# Fitting a helical minibinder to ArsR

A protein surface that mixes hydrocarbon side chains with polar groups poses a chemical problem. A binder has to cover the nonpolar parts closely without crowding them, and it has to compensate any polar group that it separates from water. The site considered here, a largely helical surface of the regulatory protein ArsR from Chrysiogenaceae, presented such a mixture.

Target sequence: MEEYRGQYTLIGEVAKALAHPTRLFILELIARKRVCVQDIVDMTSYDQSTISRHLGILASTGIVTAQRCGHRIYYRVKHPCIMNFFTCARVFLDEEHAEKLTQLRRQSKSA

Starting minibinder sequence: PTADEFAKKQFDELISQVDSGDVKKELKKMEKKMAKILNEADEKIKNPKGKSKEELEEEVQMDAMKALAVLVMAMIFVIQINEDN

Predicted structure:
Amino acid sequence: MEEYRGQYTLIGEVAKALAHPTRLFILELIARKRVCVQDIVDMTSYDQSTISRHLGILASTGIVTAQRCGHRIYYRVKHPCIMNFFTCARVFLDEEHAEKLTQLRRQSKSA
Amino acid sequence: PTADEFAKKQFDELISQVDSGDVKKELKKMEKKMAKILNEADEKIKNPKGKSKEELEEEVQMDAMKALAVLVMAMIFVIQINEDN
Repeated sequence: MEEYRGQYTLIGEVAKALAHPTRLFILELIARKRVCVQDIVDMTSYDQSTISRHLGILASTGIVTAQRCGHRIYYRVKHPCIMNFFTCARVFLDEEHAEKLTQLRRQSKSA
Repeated sequence: PTADEFAKKQFDELISQVDSGDVKKELKKMEKKMAKILNEADEKIKNPKGKSKEELEEEVQMDAMKALAVLVMAMIFVIQINEDN
């Protein structure tokens, strides 16, 4: 019972860490293969300090882990179950919710 | 906290950050979806129906990921709304 209640607290904390489009993009890159900071910089339009900041947030919440290998620090998802999050998020986006959210965003912007 | 209480707490904070009634209504729909997912997970824990510990843990973990996806998408939506304004 108490372990189960900790699950809700964890969901809320993890959600805050994931609720950034750039961090989700970085996390998806990490989920495909092990990468270092420079790999991510090369794959994106963001500079190293920005990427390092987002990686720090993901690492501090336990979503990714860092491993030194030679002269570089590599990142990987700590728990492979994070792939289920992306699957679930895509299902959410494929439902009518994505169209409705886009419509509401445009209405709010023009008002 | 119950699934309903947890979902309400998360979404009340998000709803307080937007002004549009239509946006609030959509966030409320997402809150109910998240609460439903979590209530169904709670029910599986209380009534395993002969599932092994490993089977139950896998199903509940998937339910947690679904709930997480709903909440994260809602948070990103609010961020985007507020950046546009």

All structures and binding changes described here were computed predictions, not measurements.

The 85-residue binder laid its third helix along the target. Binder Leu68, Ala69 and Val72 together covered a nonpolar patch that included target Ala15, Leu18 and Phe85, while binder Asp84 formed a salt bridge with target Arg105. The first two helices added contacts around target Tyr8, and the second also reached target Phe92 and Leu104. Each mutant was made from, and compared with, the best design so far, called the baseline. All edits were to the binder.

## p.Ile76Glu

The edit p.Ile76Glu lowered predicted affinity. In the baseline, this third-helix isoleucine rested against target Ala19 and Leu24. With glutamate, the binder could not be placed reliably, so there were no new contacts to interpret. A likely cause was the cost of stripping water from a carboxylate beside side chains that could offer it neither a hydrogen bond nor an opposite charge. Ile76 was retained.

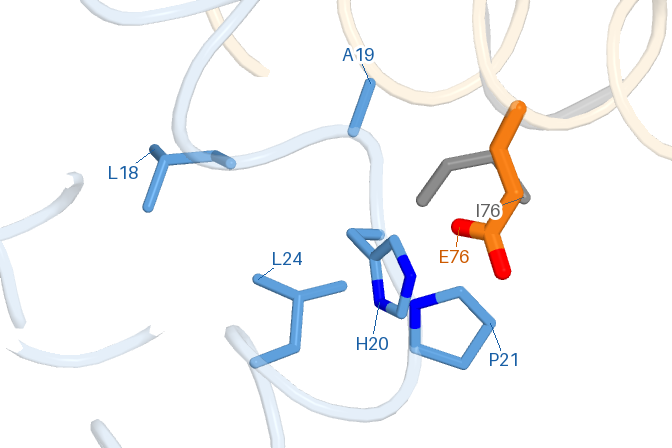
The p.Ile76Glu edit, with the old side chain in gray, the new one in orange, and target Leu18, Ala19, His20, Pro21 and Leu24 in blue. Throughout, dashed lines are the polar contacts of just the one model drawn; a bond that most other predictions lack is treated as absent in the text.

## p.Ile76Val

With p.Ile76Val, predicted affinity was essentially unchanged. Valine kept the contact with target Ala19 and touched target Pro21 in place of Leu24. It is one carbon smaller than isoleucine but similarly branched and nonpolar, which suggested that chemical character mattered more here than exact length. The baseline stayed as it was.

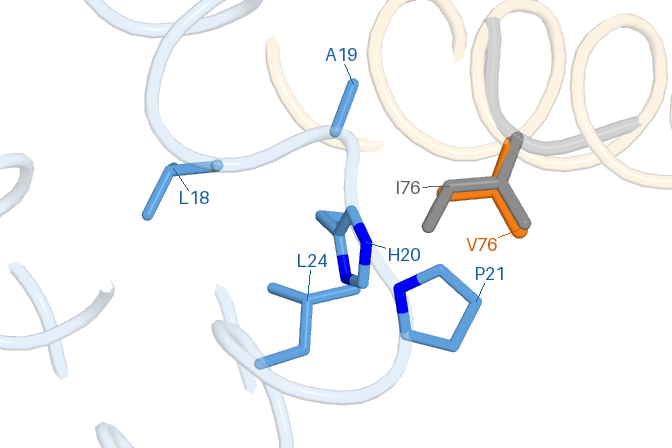
The p.Ile76Val edit beside target Ala19, Pro21 and Leu24.

## p.Ile79Gln

Predicted affinity rose sharply with p.Ile79Gln. The isoleucine, about a turn farther along the third helix, had only grazed target Ala19, whereas glutamine formed a hydrogen bond to that residue's backbone. Even a nonpolar residue has polar main-chain atoms, and an amide on a flexible side chain is well suited to reach them. Trading a marginal contact for this directional bond probably explained the gain. The mutant became the baseline.

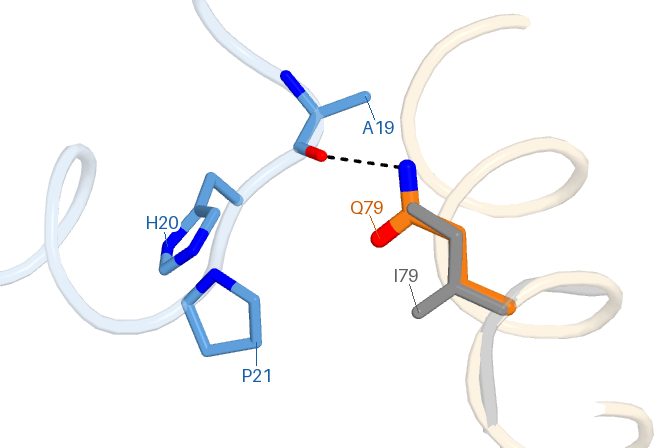
The p.Ile79Gln edit with target Ala19, His20 and Pro21.

## p.Ile76Lys and p.Gln79Asp

The mutant combining p.Ile76Lys and p.Gln79Asp had far lower predicted affinity. Both original residues had engaged target Ala19, through nonpolar contact and the backbone hydrogen bond respectively, and no dependable bound arrangement emerged without them. Lysine brought charge to a nonpolar contact, while aspartate was shorter than glutamine and lacked its hydrogen-bond donor. Either could have been responsible, and neither was kept.

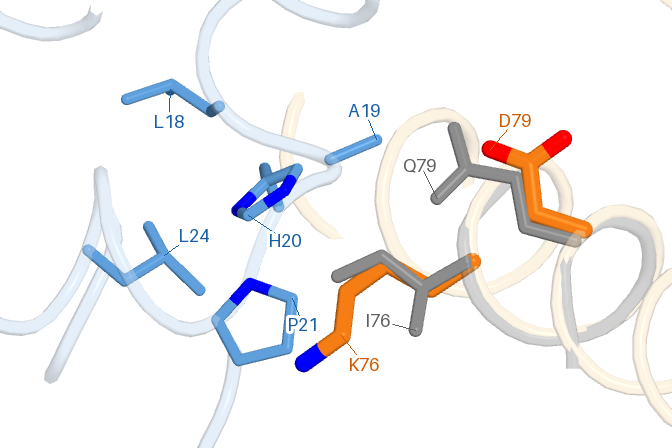
The p.Ile76Lys and p.Gln79Asp edits near target Ala19, His20, Pro21 and Leu24.

## p.Leu38Val and p.Met75Val

When p.Leu38Val was paired with p.Met75Val, predicted affinity fell steeply. Binder Leu38, in the second helix, had touched target Tyr8, and binder Met75, in the third, had stretched across target Ala15, Lys16 and Ala19. The mutant's position on the target was uncertain. Valine has less reach than either residue and favors helices less, so both edits may have contributed. The baseline was unchanged.

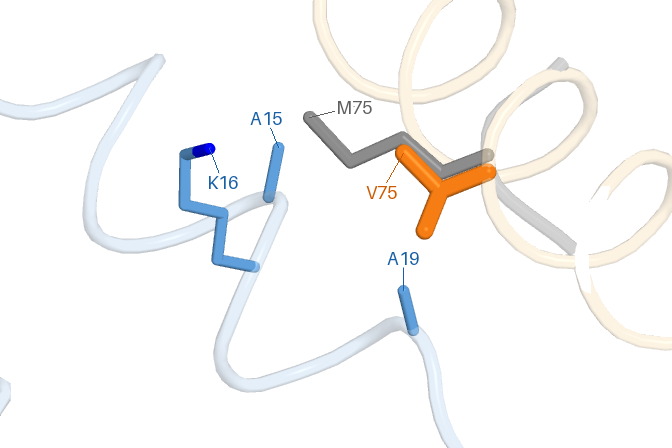
The p.Met75Val edit alongside target Ala15, Lys16 and Ala19.

## p.Pro1Trp

Predicted affinity was lower after p.Pro1Trp. Proline at the binder's amino terminus had contacted target Arg5, and tryptophan reached both Arg5 and Tyr8. Elsewhere, binder Val23 and Glu26 gained contacts with target Leu104 and Leu101, respectively, while binder Asp84 lost its packing against target Arg105. These shifts did not clearly explain the decline, a reminder that extra contacts need not improve a design. Pro1 stayed.

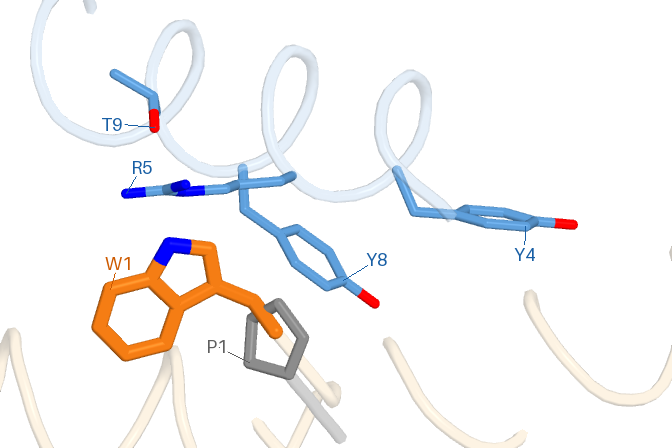
The p.Pro1Trp edit with target Tyr4, Arg5, Tyr8 and Thr9.

## p.Gln10Gly and p.Glu26Arg

Together, p.Gln10Gly and p.Glu26Arg produced a large fall in predicted affinity. Binder Gln10, in the first helix, had brushed target Gly12, and binder Glu26, in the second, had lain against target Lys100 and Leu104. Neither replacement held a consistent contact. Packing was also lost between binder Phe77 and target Leu101, and from binder Gln80 and Asp84 to target Arg105.

Glycine may have loosened its helix, or arginine may have been repelled by target Lys100. The mutant could not distinguish these possibilities and was set aside.

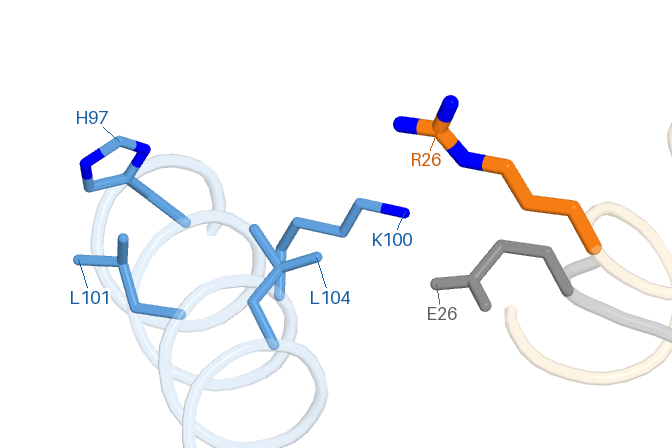
The p.Glu26Arg edit near target His97, Lys100, Leu101 and Leu104.

## p.Ala69Trp and p.Ile76Gln

The pair p.Ala69Trp and p.Ile76Gln left predicted affinity much lower. Binder Ala69 had tucked its methyl group among target Phe85, Cys88 and Ala89, and binder Ile76 had met target Ala19. No trustworthy complex was obtained for the mutant. An indole ring plausibly overfilled the space at position 69, although the polar amide at position 76 could also have been costly. Both edits were discarded.

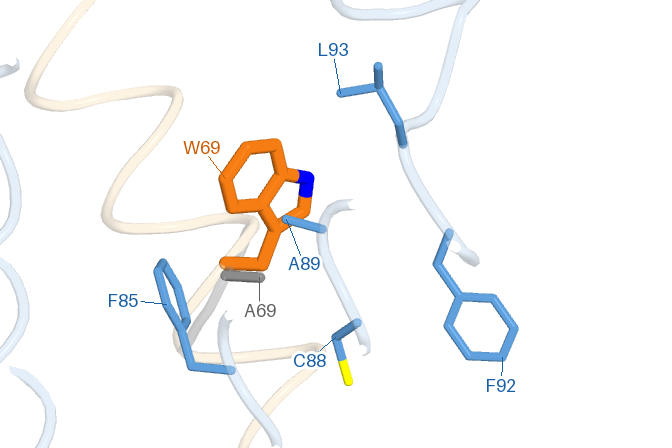
The p.Ala69Trp edit among target Phe85, Cys88, Ala89, Phe92 and Leu93.

## p.Lys66Arg and p.Val70Ile

With p.Lys66Arg and p.Val70Ile, predicted affinity rose. These third-helix positions kept their partners, with binder residue 66 against target Cys88 and binder residue 70 against target Phe92. Arginine preserved the positive charge on a broader end group, and isoleucine offered the aromatic ring an additional carbon. A closer fit was a reasonable inference, but the unchanged contacts did not establish it or show which edit mattered. Both entered the baseline.

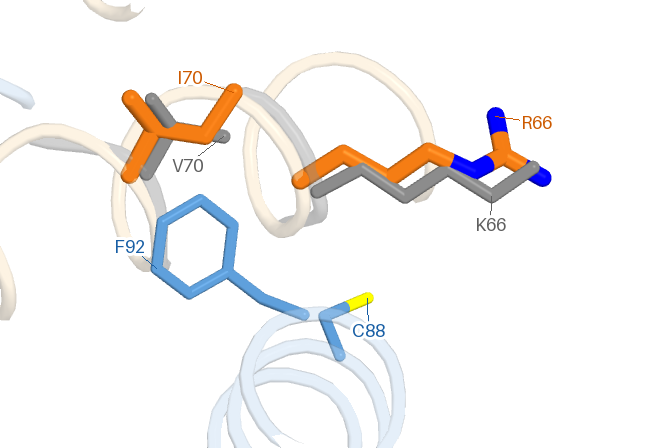
The p.Lys66Arg and p.Val70Ile edits with target Cys88 and Phe92.

## p.Gln10Glu

The edit p.Gln10Glu left predicted affinity about level. Glutamate, like glutamine, only skimmed target Gly12. The two side chains are nearly the same shape, and at such a peripheral position the new charge could probably remain hydrated. The baseline kept Gln10.

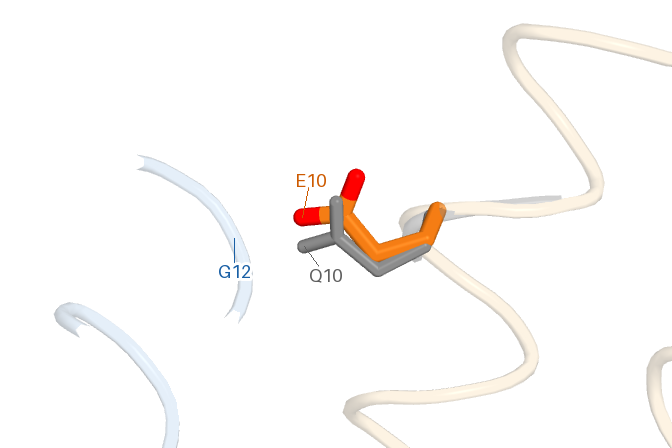
The p.Gln10Glu edit beside target Gly12.

## p.Met75Phe and p.Ile76Trp

Predicted affinity was far lower for the mutant carrying p.Met75Phe and p.Ile76Trp. The original neighbors had both contacted target Ala19, with the methionine also covering target Ala15 and Lys16. The mutant had no well-defined placement. Both replacements were hydrophobic, so the trouble more likely lay in shape: one or both rigid rings may have held the binder away from the target helix. Neither was adopted.

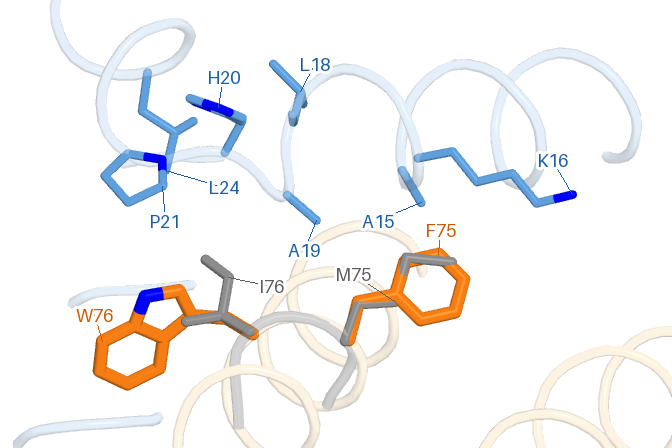
The p.Met75Phe and p.Ile76Trp edits near target Ala15, Lys16, Ala19 and Leu24.

## p.Ile45Met

After p.Ile45Met, predicted affinity was about the same. Both side chains reached from the binder's second helix to target Tyr4, and the mutant added a contact between binder Pro1 and target Arg5. The tyrosine appeared to accept either a branched or an unbranched nonpolar partner. Ile45 remained in the baseline.

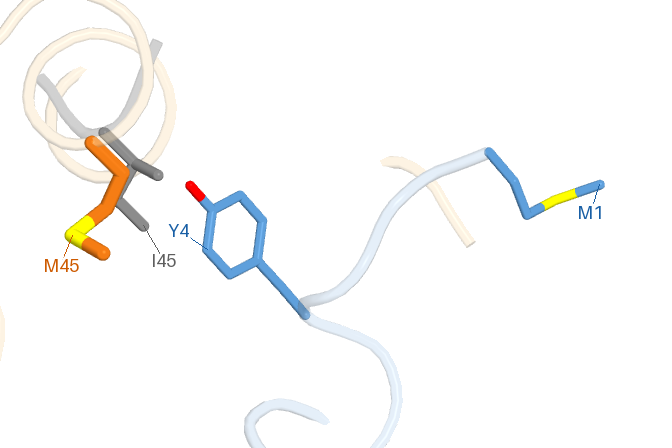
The p.Ile45Met edit with target Met1 and Tyr4.

## p.Met73Trp and p.Gln80Asp

Combining p.Met73Trp with p.Gln80Asp made predicted affinity fall. Tryptophan retained methionine's contacts with target Phe92 and Leu93. Farther along the third helix, aspartate stayed against target Arg105 and replaced glutamine's hydrogen bond with a salt bridge. Binder Lys33 also gained a salt bridge to target Glu96, and binder Phe77 and Ile81 reached target Arg105 and Ser108, respectively.

However, packing was lost between binder Val72 and target Ala19, and between binder Asp84 and target Arg105. The bulky ring may have shifted the helix, or the new ion pairs may have repaid too little of their desolvation cost. The edits were not carried forward.

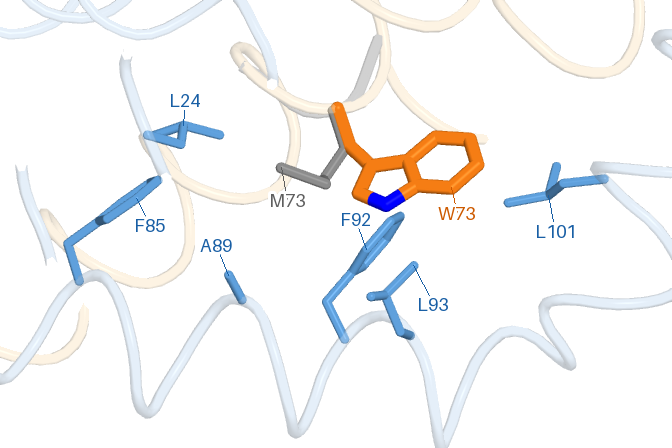
The p.Met73Trp edit among target Ala89, Phe92, Leu93 and Leu101.

## p.Met73Ile

The single edit p.Met73Ile gave higher predicted affinity. Isoleucine kept the contacts with target Phe92 and Leu93 and added target Ala89. Binder Glu26 also gained a contact with target Leu101, although binder Gln80 lost its hydrogen bond to target Arg105. Isoleucine branches close to the backbone, so it probably filled space beside the small alanine without adding much overall bulk. This mutant became the baseline.

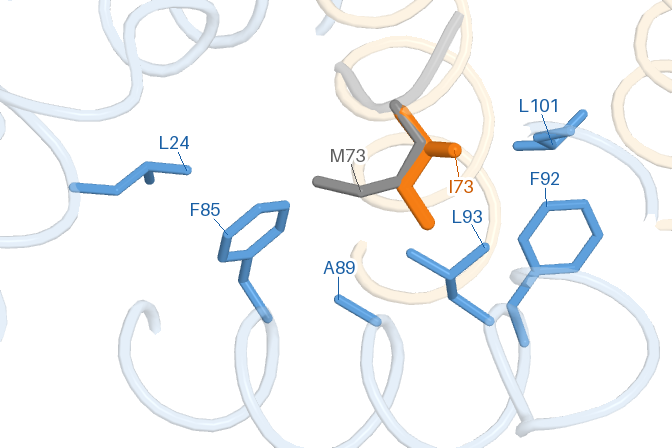
The p.Met73Ile edit with target Ala89, Phe92, Leu93 and Leu101.

## p.Ile81Val

Predicted affinity held roughly steady with p.Ile81Val. Near the end of the third helix, valine still touched target Arg105, suggesting that isoleucine's extra carbon contributed little there. A separate contact between binder Met30 and target Phe92 disappeared without evident cost. The baseline retained Ile81.

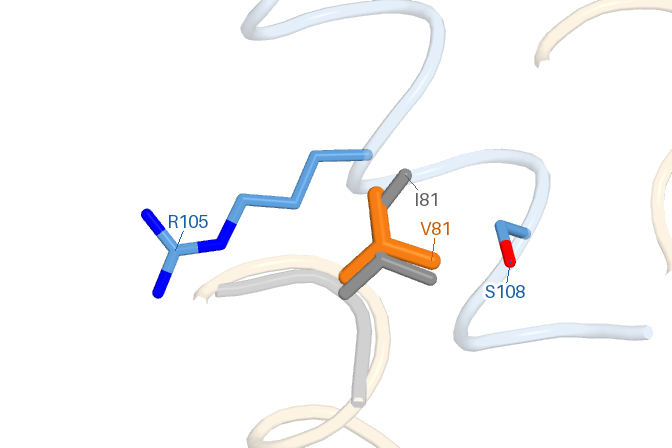
The p.Ile81Val edit beside target Arg105 and Ser108.

## p.Ile73Ala and p.Gln79Ile

The edits p.Ile73Ala and p.Gln79Ile sent predicted affinity sharply lower. Alanine reached target Phe92 but no longer Ala89 or Leu93, and the backbone hydrogen bond from position 79 to target Ala19 gave way to a glancing touch. Binder Glu26 and Val72 lost contact with target Leu101 and Ala19, respectively. New hydrogen bonds, from binder Lys33 to target His97 and from binder Asn85 to target Ser108, did not compensate.

The earlier single edit at position 79 suggested that losing glutamine was costly, but alanine's share was unresolved. Both edits were rejected.

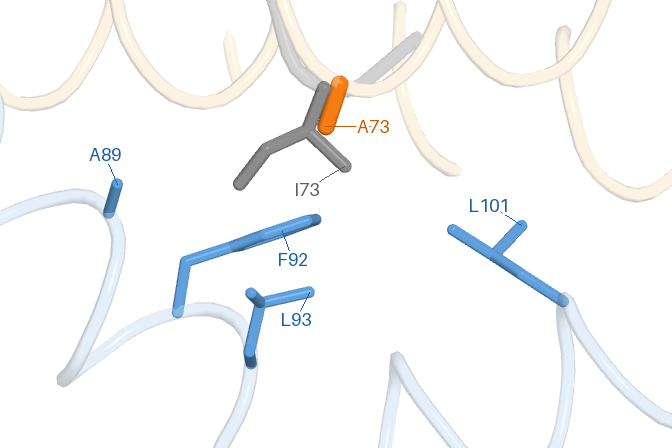
The p.Ile73Ala edit near target Ala89, Phe92, Leu93 and Leu101.

## p.Val72Phe

With p.Val72Phe, predicted affinity fell a long way. The valine had sat at the center of the interface, surrounded by target Ala15, Leu18, Ala19 and Phe85. The mutant could not be positioned with any certainty. Because this edit came alone and preserved nonpolar character, crowding by the larger ring was the simplest inference. Val72 was kept.

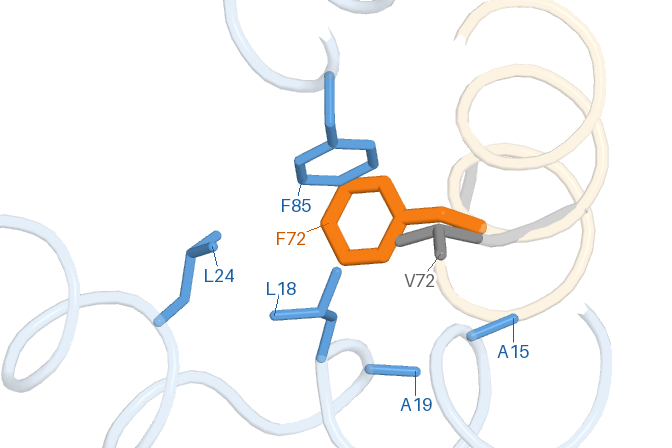
The p.Val72Phe edit among target Ala15, Leu18, Ala19, Leu24 and Phe85.

## p.Phe6Asn and p.Phe77Ser

The mutant with p.Phe6Asn and p.Phe77Ser had much lower predicted affinity. In the first helix, binder Phe6 had nestled against target Tyr8 and Ile11, whereas asparagine made only faint contact with target Thr9, Ile11 and Gly12. Binder Phe77 had covered target Leu101 and Leu104, but serine scarcely reached Leu101. The hydrogen bond from binder Asp42 to target Tyr8 was also lost.

Binder Ala3, Gln10 and Val23 picked up contacts with target Tyr8, Gly12 and Leu104, respectively, but these apparently could not replace the aromatic surfaces. Neither edit was assessed alone, and the baseline stood.

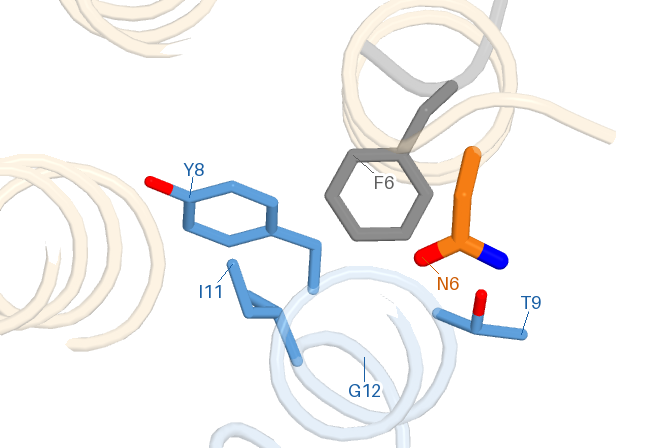
The p.Phe6Asn edit with target Tyr8, Thr9, Ile11 and Gly12.

## The design carrying p.Lys66Arg, p.Val70Ile, p.Met73Ile and p.Ile79Gln

The best design overall was the baseline established by p.Met73Ile. Its four edits all lay in the third helix, its interface was modelled with confidence, and its predicted affinity was far higher than that of the start.

Final sequence: PTADEFAKKQFDELISQVDSGDVKKELKKMEKKMAKILNEADEKIKNPKGKSKEELEEEVQMDAMRALAILVIAMIFVQQINEDN

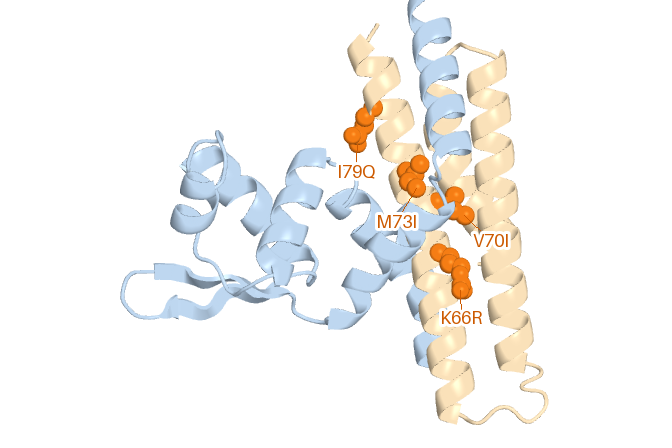
The whole final complex, with the target in pale blue, the binder in pale orange, and the side chains changed by p.Lys66Arg, p.Val70Ile, p.Met73Ile and p.Ile79Gln as orange spheres.

## What this target wants from a binder

The predictions favored a helix with a closely fitted aliphatic face. Binder Leu68, a small Ala69 and a compact Val72 covered the patch around target Ala15, Leu18 and Phe85. Beside them, the preferred designs had flexible methionine at position 75, isoleucine or valine at 76, and isoleucine at 73 against target Ala89, Phe92 and Leu93. Binder Arg66 and Ile70 were favored as a pair.

Around this core, the clearest preference was for glutamine at position 79, hydrogen-bonded to the backbone of target Ala19. The best design also kept aromatic Phe6 and Phe77, along with binder Asp42 bonded to target Tyr8 and binder Asp84 paired with target Arg105, though their individual contributions were not isolated. Binder positions 10, 45 and 81 tolerated conservative edits.

The predictions disfavored glutamate at binder position 76, phenylalanine at 72 and tryptophan at 1. With less certainty about the edit responsible, the double mutants also argued against large rings at 69, 73, 75 and 76, lysine or glutamine at 76, shorter side chains at established nonpolar contacts, and glycine at 10 combined with arginine at 26. Overall, they favored nonpolar side chains sized to the available space, bordered by polar groups within reach of a partner.